The target is an ArsR family transcriptional regulator from Actinomycetes.

Target sequence: MVNSYPDPSTAVFAALGDPTRQHLVRLLATGESTVSALAAQLPISLPGTLKHLGVLERAGIIDRTKSGRTVTVSLRPQSLADAEAWLRRNRTFWTQQLGNLADSFTTEEQG

Starting nanobody, numbered sequentially along the chain: EVQLVESGGGVVQPGGSLRLSCAASGFKIRSYIMYWYRQAAGIERELIASIEPDDPPGYVDSVKGRFTISRDNSENTMYLQMNSLRAEDTGLYYCAKFKSDRRRGYSGSWGANLVWGQGTLVTVSS

A model of the two together, with the target as the first chain:
């Protein structure tokens, strides 16, 4: 059942609005990992790591699976697909506006 | 130059206690997040505890309530008090911190962004 908000992608965008959580997703994009391995890649404490993973998990972006002492973390691509779909649905209007904006800038993009 | 030296490991019976030390040089531990990892034979190193300058320390469930991380900023030394030791606590214990001047947020290799000590061996056997 949907929550009281109209679009589950709102939770995904809120969760991804933090640079640390973006880094965690980037690390997981190359494959599943462990909490210990993720913590070794980012200068944050263990409570901080678990807090960020909790935010991602509540937003449906990751899954955590425990096997013995190892906690494995993986992306749930369905939630990212939902956020992408939201962007596509709202982009039809904005594609023309963004194209016009890009044409007015310098050639730094090397387009 | 940054160095970390662990000590205090040894052989202890189940239910016993040990206190590990991590002497730091080349930086002030008060300014950094410090970590304890452990490694049993044939297994990847496991993060077990961390301590921050301003926030409470954190522990994984397997050690919570039994292990206590602390530091003495005047001695530039971090400690791990280990109580109620179990056979599964056997392993090499490492302290670690992140390198100060990483040019990129990602290194390809596991643990390459951390400074590690040499480890101190803890053996819990009956």
């Amino acid at each position: 059942m949907v929550n009281s908000y109209p679009d589950p992608s709102t939770a995904v965008f809120a969760a991804l609005g933090d640079p640390t959580r973006q880094h965690l997703v980037r690390l997981l994009a190359t494959g599943e990992s462990t909490v210990s391995a993720l913590a070794a890649q980012l200068p944050i404490s263990l409570p901080g790591t678990l807090k960020h993973l909790g935010v991602l998990e509540r937003a449906g972006i990751i899954d955590r699976t425990k096997s013995g002492r190892t906690v494995t973390v993986s992306l749930r691509p369905q939630s990212l697909a939902d956020a992408e779909a939201w962007l596509r649905r709202n982009r039809t209007f904005w594609t023309q506006q963004l194209g016009n904006l890009a044409d007015s800038f310098t050639t730094e993009e090397q387009g | 130059e940054v160095q970390l030296v662990e000590s205090g490991g040894g052989v202890v019976q189940p239910g016993g206690s040990l206190r590990l030390s991590c002497a730091a040089s080349g930086f002030k531990i008060r300014s950094y997040i410090m970590y304890w990892y452990r490694q049993a034979a044939g297994i990847e190193r496991e993060l077990i505890a961390s301590i921050e300058p301003d926030d409470p320390p954190g522990y994984v469930d397997s050690v919570k309530g039994r292990f206590t991380i602390s530091r003495d900023n005047s001695e530039n030394t971090m400690y791990l008090q280990m109580n109620s030791l179990r056979a599964e606590d056997t392993g090499l214990y490492y302290c670690a911190k992140f390198k100060s001047d990483r040019r990129r947020g990602y290194s390809g290799s596991w643990g390459a962004n951390l400074v590690w000590g040499q480890g101190t061996l803890v053996t819990v056997s009956s």

All structures and outcomes here are computed predictions, so they may differ from what a binding experiment would measure.

The first design carries R103->L in the binder's CDR3 and ranks far better than the start. The arginine has no stable partner, whereas leucine rests against target H23, on a helix. The gain may come from adding nonpolar contact, from removing a long charged side chain, or from both. This design becomes the parent for further mutations.

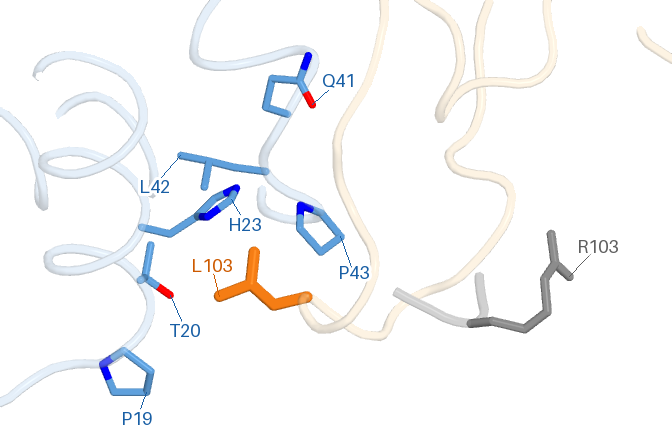
R103->L near target H23, Q41 and P43, with the old binder overlaid on the new pose, the old side chain gray, the new one orange and target residues blue. Dashes in these pictures mark polar contacts in a single prediction; the text counts only contacts that most of the models share.

With S109->K, also in CDR3, the design outperforms the parent in silico. Serine and lysine both only graze target Q41, so the contacts do not explain the improvement. The mutation is carried forward.

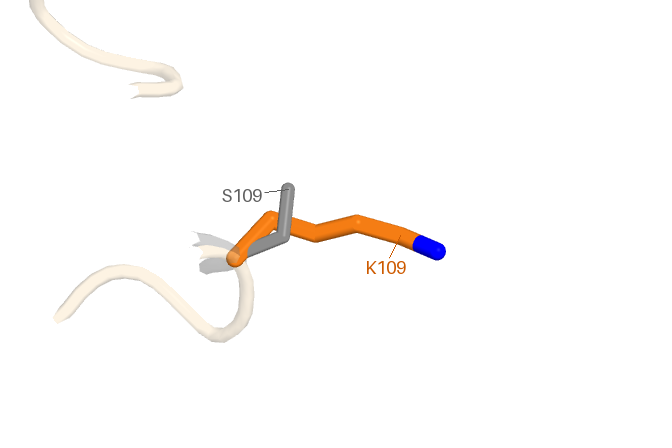
S109->K, with no target residue near enough to draw.

Combining F98->H and L103->R in CDR3 gives a design that ranks worse. Binder F98 lies across target A40, Q41, L42 and P43, where a helix runs into a loop. Histidine keeps these contacts and adds hydrogen bonds to the backbone of target A39 and L42. Arginine, however, gives up the leucine's contacts, which in this parent include target H23 and P43. Undoing the earlier gain plausibly contributes, but the two effects cannot be separated.

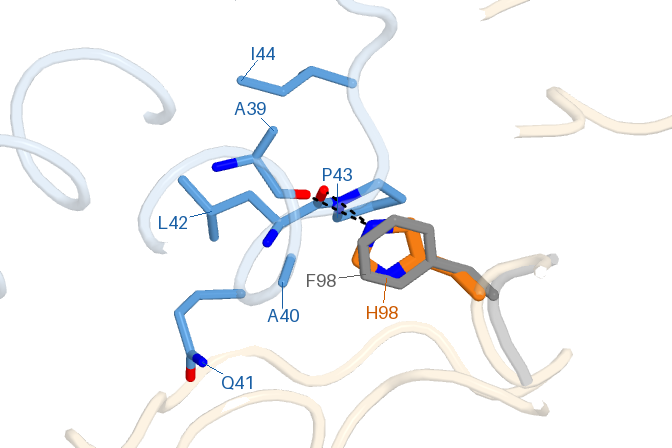
F98->H beside target residues A39 through I44.

The next design pairs Y32->D in CDR1 with D101->R in CDR3, and it ranks better. Neither residue at binder position 32 holds a contact with the target, and both residues at 101 merely brush target P43. The contacts offer no explanation, and neither mutation can be credited alone. Both join L103 and K109 in the new parent.

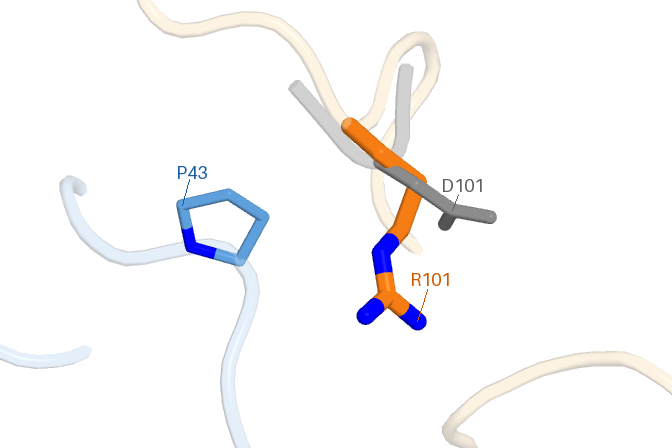
D101->R beside target P43.

S50->H, in CDR2, underperforms the parent in silico by a wide margin. The small serine fits against target L46 and hydrogen-bonds to its backbone. With histidine, the binder can no longer be placed reliably on the target. A ring is probably too bulky for a position so close to the target's main chain.

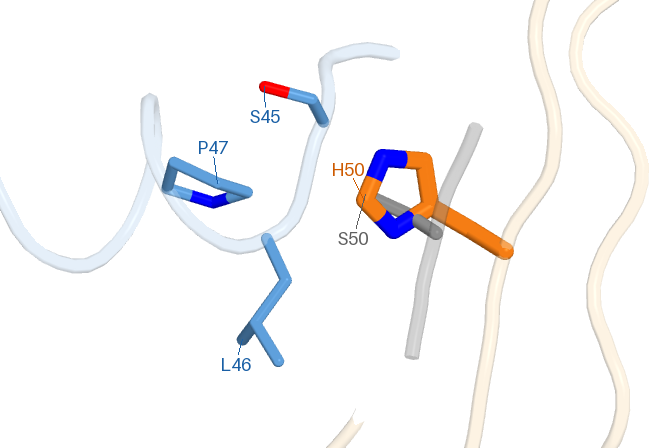
S50->H with target S45, L46 and P47.

Another CDR2 mutation, G58->A, ranks far worse. Glycine only skims target L46 and P47, while alanine presses against P47. Elsewhere, the backbone hydrogen bond from binder S107 to target Q41 disappears. A new contact need not be a favorable one: even a methyl group may crowd this helix and shift the binder.

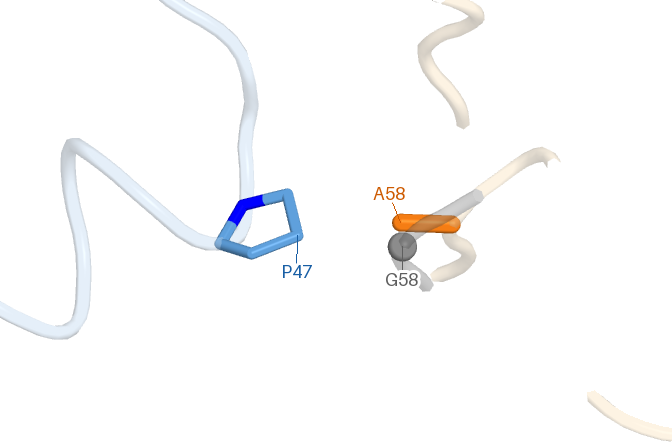
G58->A beside target P47.

The design with Y35->D in CDR1 falls far below the parent in rank. Tyrosine both lies against target I44 and hydrogen-bonds to its backbone, whereas aspartate makes no lasting contact. It is presumably too short to reach the loop, and its charge is a poor replacement for an aromatic ring beside isoleucine.

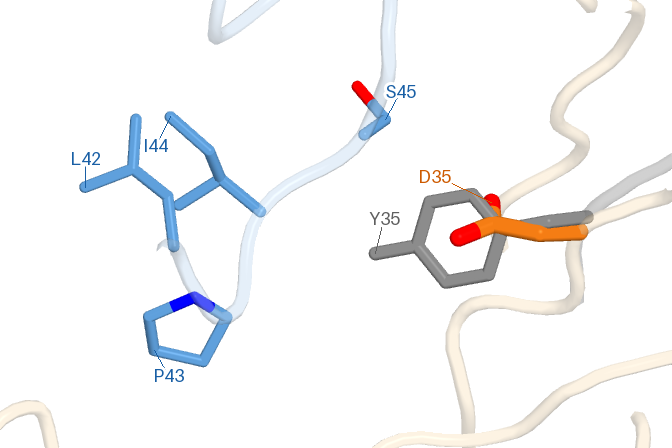
Y35->D with target L42, P43, I44 and S45.

L103->T leaves the ranking essentially unchanged. Threonine keeps the contact with target P43 but loses H23, so touching H23 appears dispensable. Since leucine and threonine both serve, the earlier gain may owe more to replacing arginine with a smaller, uncharged residue. The parent retains leucine.

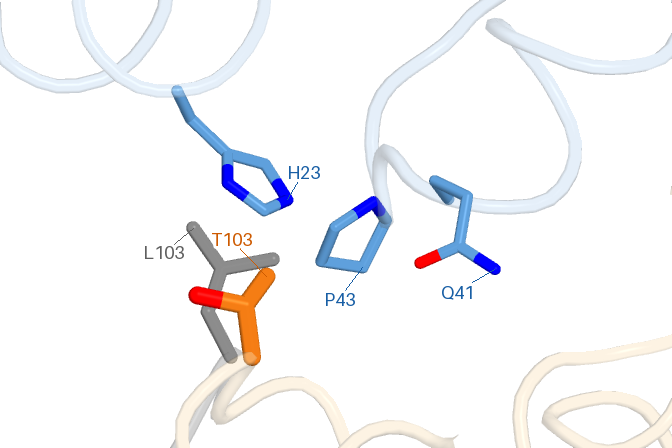
L103->T with target H23, Q41 and P43.

On its own, F98->L ranks far worse. Of the four target residues that phenylalanine covers, leucine reaches only P43. The hydrogen bonds from binder S107 and N113 to target Q41 also vanish, as does the packing of binder Y35 against target I44. Hydrophobicity alone seems insufficient here, and a broad, flat ring may help seat the neighboring residues.

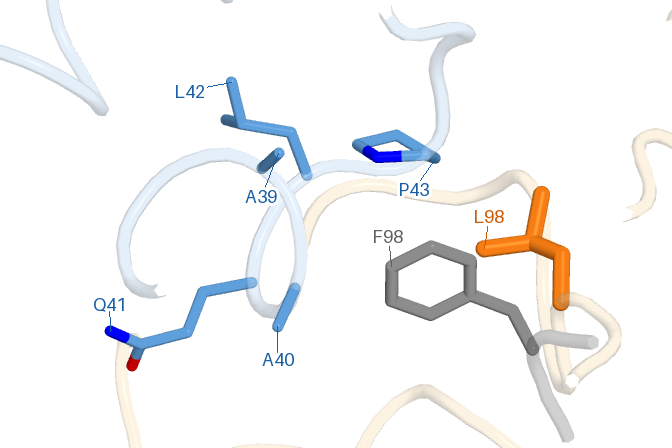
F98->L beside target residues A39 through P43.

A design carrying S100->H in CDR3 ranks about level with the parent. Either side chain makes only glancing contact with target P43, which suggests a peripheral position with room for a larger residue. The mutation is not kept.

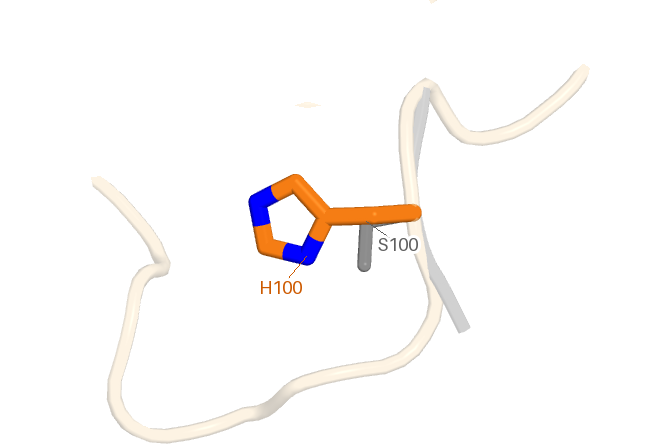
S100->H, with no target residue within drawing range.

Together, Y59->I in CDR2 and F98->V greatly underperform the parent in silico. Binder position 59 stays at the fringe of target L46. Valine at 98 hardly reaches target P43 and loses the ring's other contacts, while binder S107 and N113 again lose their hydrogen bonds to target Q41. The resemblance to F98->L points toward the missing ring, although Y59->I may contribute.

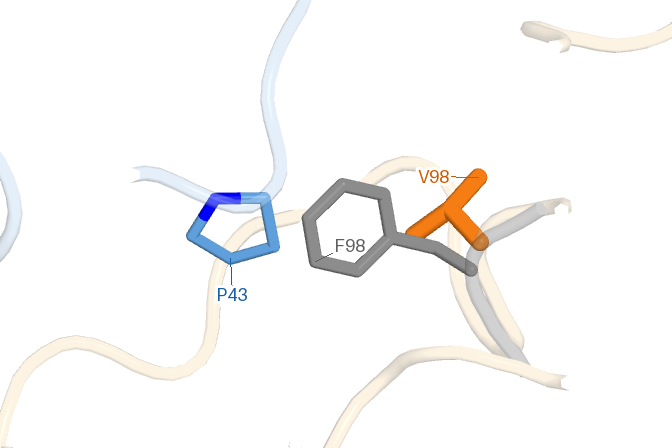
F98->V near target P43, with the old binder overlaid on the new pose.

G58->Y ranks far worse than the parent. Where glycine sits lightly beside target L46 and P47, tyrosine leaves the prediction without a dependable binding arrangement. Both a small and a large side chain now fare badly here, suggesting a need for the space or the backbone flexibility that glycine provides.

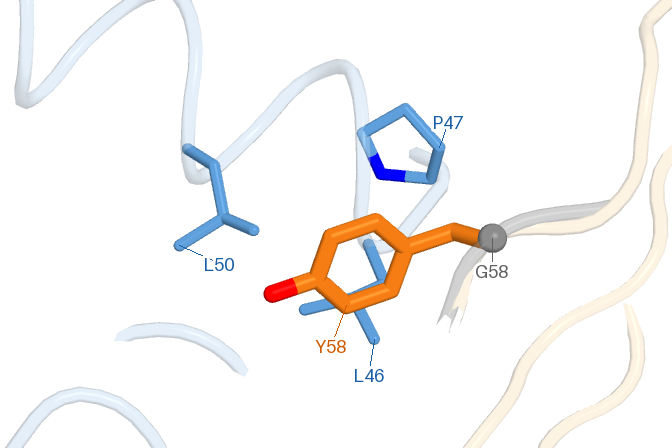
G58->Y overlaid on the parent's pose, with target L46, P47 and L50.

When F98->W is combined with L103->M, the design ranks much worse. Tryptophan still covers target A40 through P43, and methionine touches target H23 but no longer P43. Binder E44 loses its hydrogen bond to target T34, while binder D61 gains a salt bridge with target K66. The larger ring may shift the binder's seating, but neither mutation is tested alone.

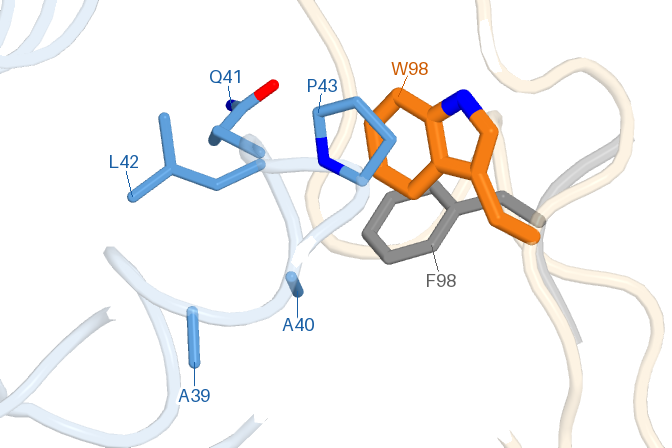
F98->W beside target residues A39 through P43.

The pair G58->A and F98->H underperforms heavily in silico. Alanine again presses on target P47. Histidine contacts target A40, L42 and P43 and hydrogen-bonds to the L42 backbone, but lacks the phenylalanine's contact with Q41. G58->A already causes a large drop alone, so this design shows only that histidine does not rescue it.

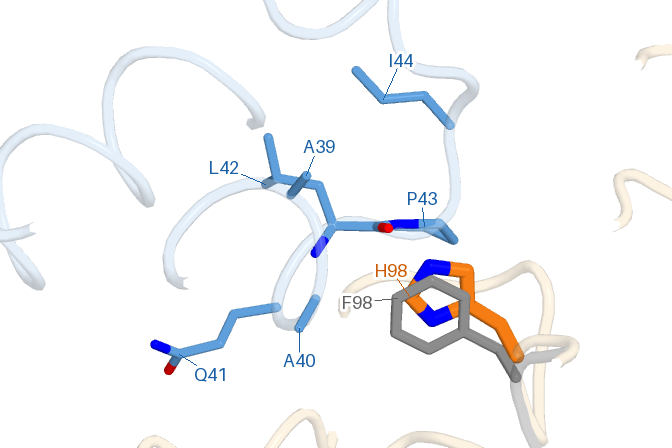
F98->H with target residues A39 through I44.

Reversing a CDR2 charge with E52->K gives a far worse rank. Glutamate hydrogen-bonds to target S45, whereas lysine simply lies against it, and binder Y35 no longer packs against target I44. A carboxylate can accept a hydrogen bond and a lysine ammonium group cannot, which may explain the preference.

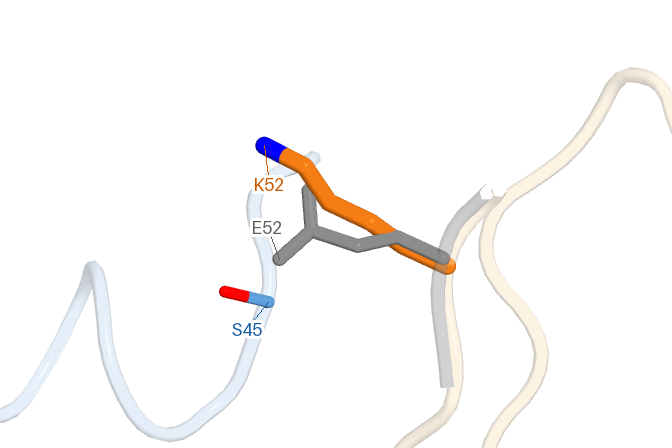
E52->K beside target S45.

W110->T, in CDR3, ranks worse. Tryptophan has only marginal contact with target A37, and threonine has equally little with Q41. However, binder Y106 loses its contact with target P43, and binder S107 its backbone hydrogen bond to target Q41. The tryptophan may therefore act indirectly, by supporting the shape of CDR3.

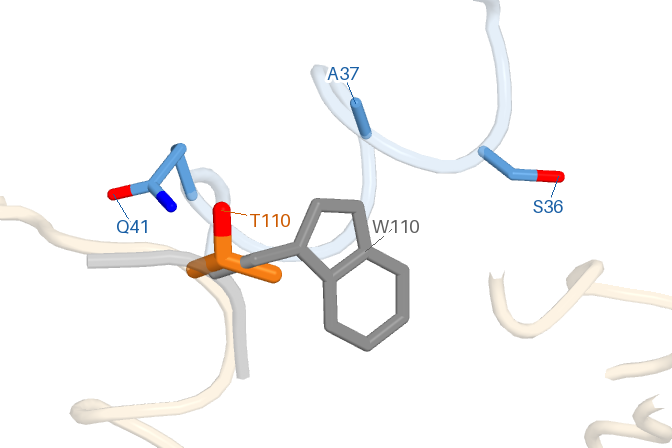
W110->T with target S36, A37 and Q41.

The ranking holds about steady with G108->S in CDR3. Both residues sit just within reach of target Q41, and the other contacts are unchanged. Unlike binder G58, this glycine can apparently give way to a small side chain. The parent stays as it is.

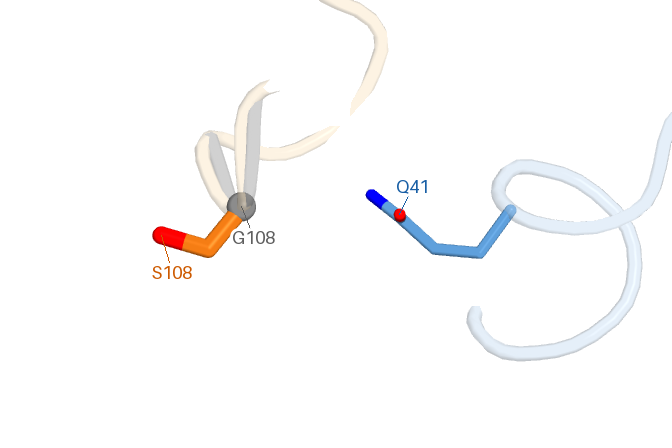
G108->S beside target Q41.

A design combining Y59->R in CDR2 with L114->N in CDR3 ranks far worse. In the parent, Y59 scarcely meets target L46, while L114 makes a nonpolar contact with target A40. The double mutant yields no trustworthy pose from which to read new contacts. A polar amide may suit the alanine surface poorly, but the arginine could also be responsible.

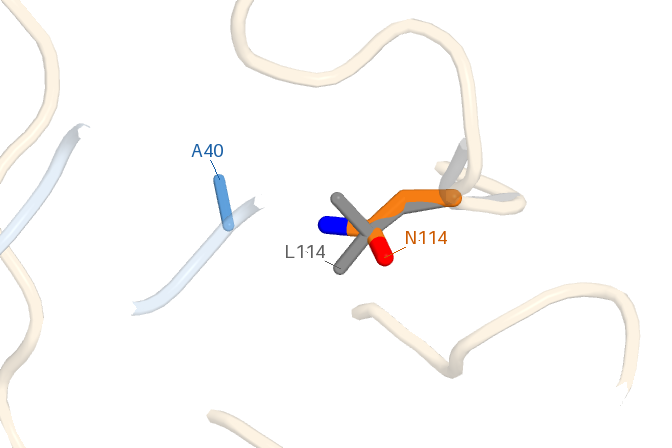
L114->N overlaid on the parent's pose, beside target A40.

The best design overall carries Y32->D, D101->R, R103->L and S109->K. It ranks far better than the start, and its interface is predicted with confidence.

Final sequence: EVQLVESGGGVVQPGGSLRLSCAASGFKIRSDIMYWYRQAAGIERELIASIEPDDPPGYVDSVKGRFTISRDNSENTMYLQMNSLRAEDTGLYYCAKFKSRRLRGYSGKWGANLVWGQGTLVTVSS

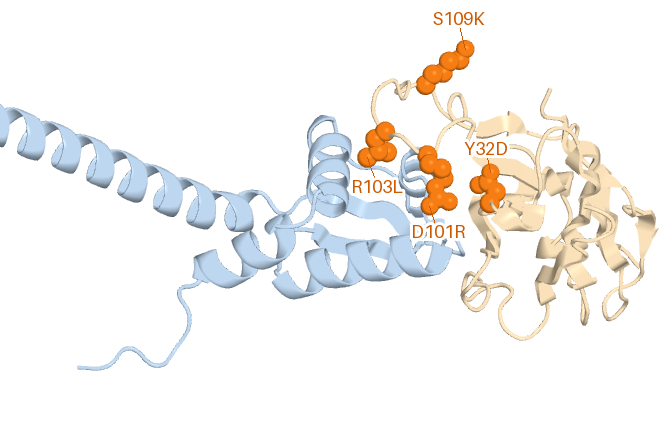
The whole final complex, with the target pale blue, the binder pale orange and side chains that differ from the start as orange spheres.

The predictions favor a binder that covers target S36 through P47, combining close packing with hydrogen bonds to the target backbone. On the binder, they favor phenylalanine at 98 across target A40 to P43, tyrosine at 35 against target I44, a small serine at 50 beside target L46, and a hydrogen-bond acceptor, glutamate, at 52 for target S45. Binder position 58 does best as glycine, 103 as uncharged leucine or threonine, and 110 as tryptophan. K109 and the D32/R101 pair are also favored, though their contacts do not show why.

Around this core, binder Y106, S107 and N113 engage target Q41, and binder L114 covers target A40. The framework also takes part: its E44 hydrogen-bonds to target T34, its E46 forms a salt bridge with target R69, and its L47 meets target S36 and L46. None of these positions is varied alone, so their individual importance is uncertain.

The predictions disfavor added bulk at binder positions 50 and 58, aspartate at 35, a positive charge at 52 or 103, and an aliphatic replacement for the ring at 98.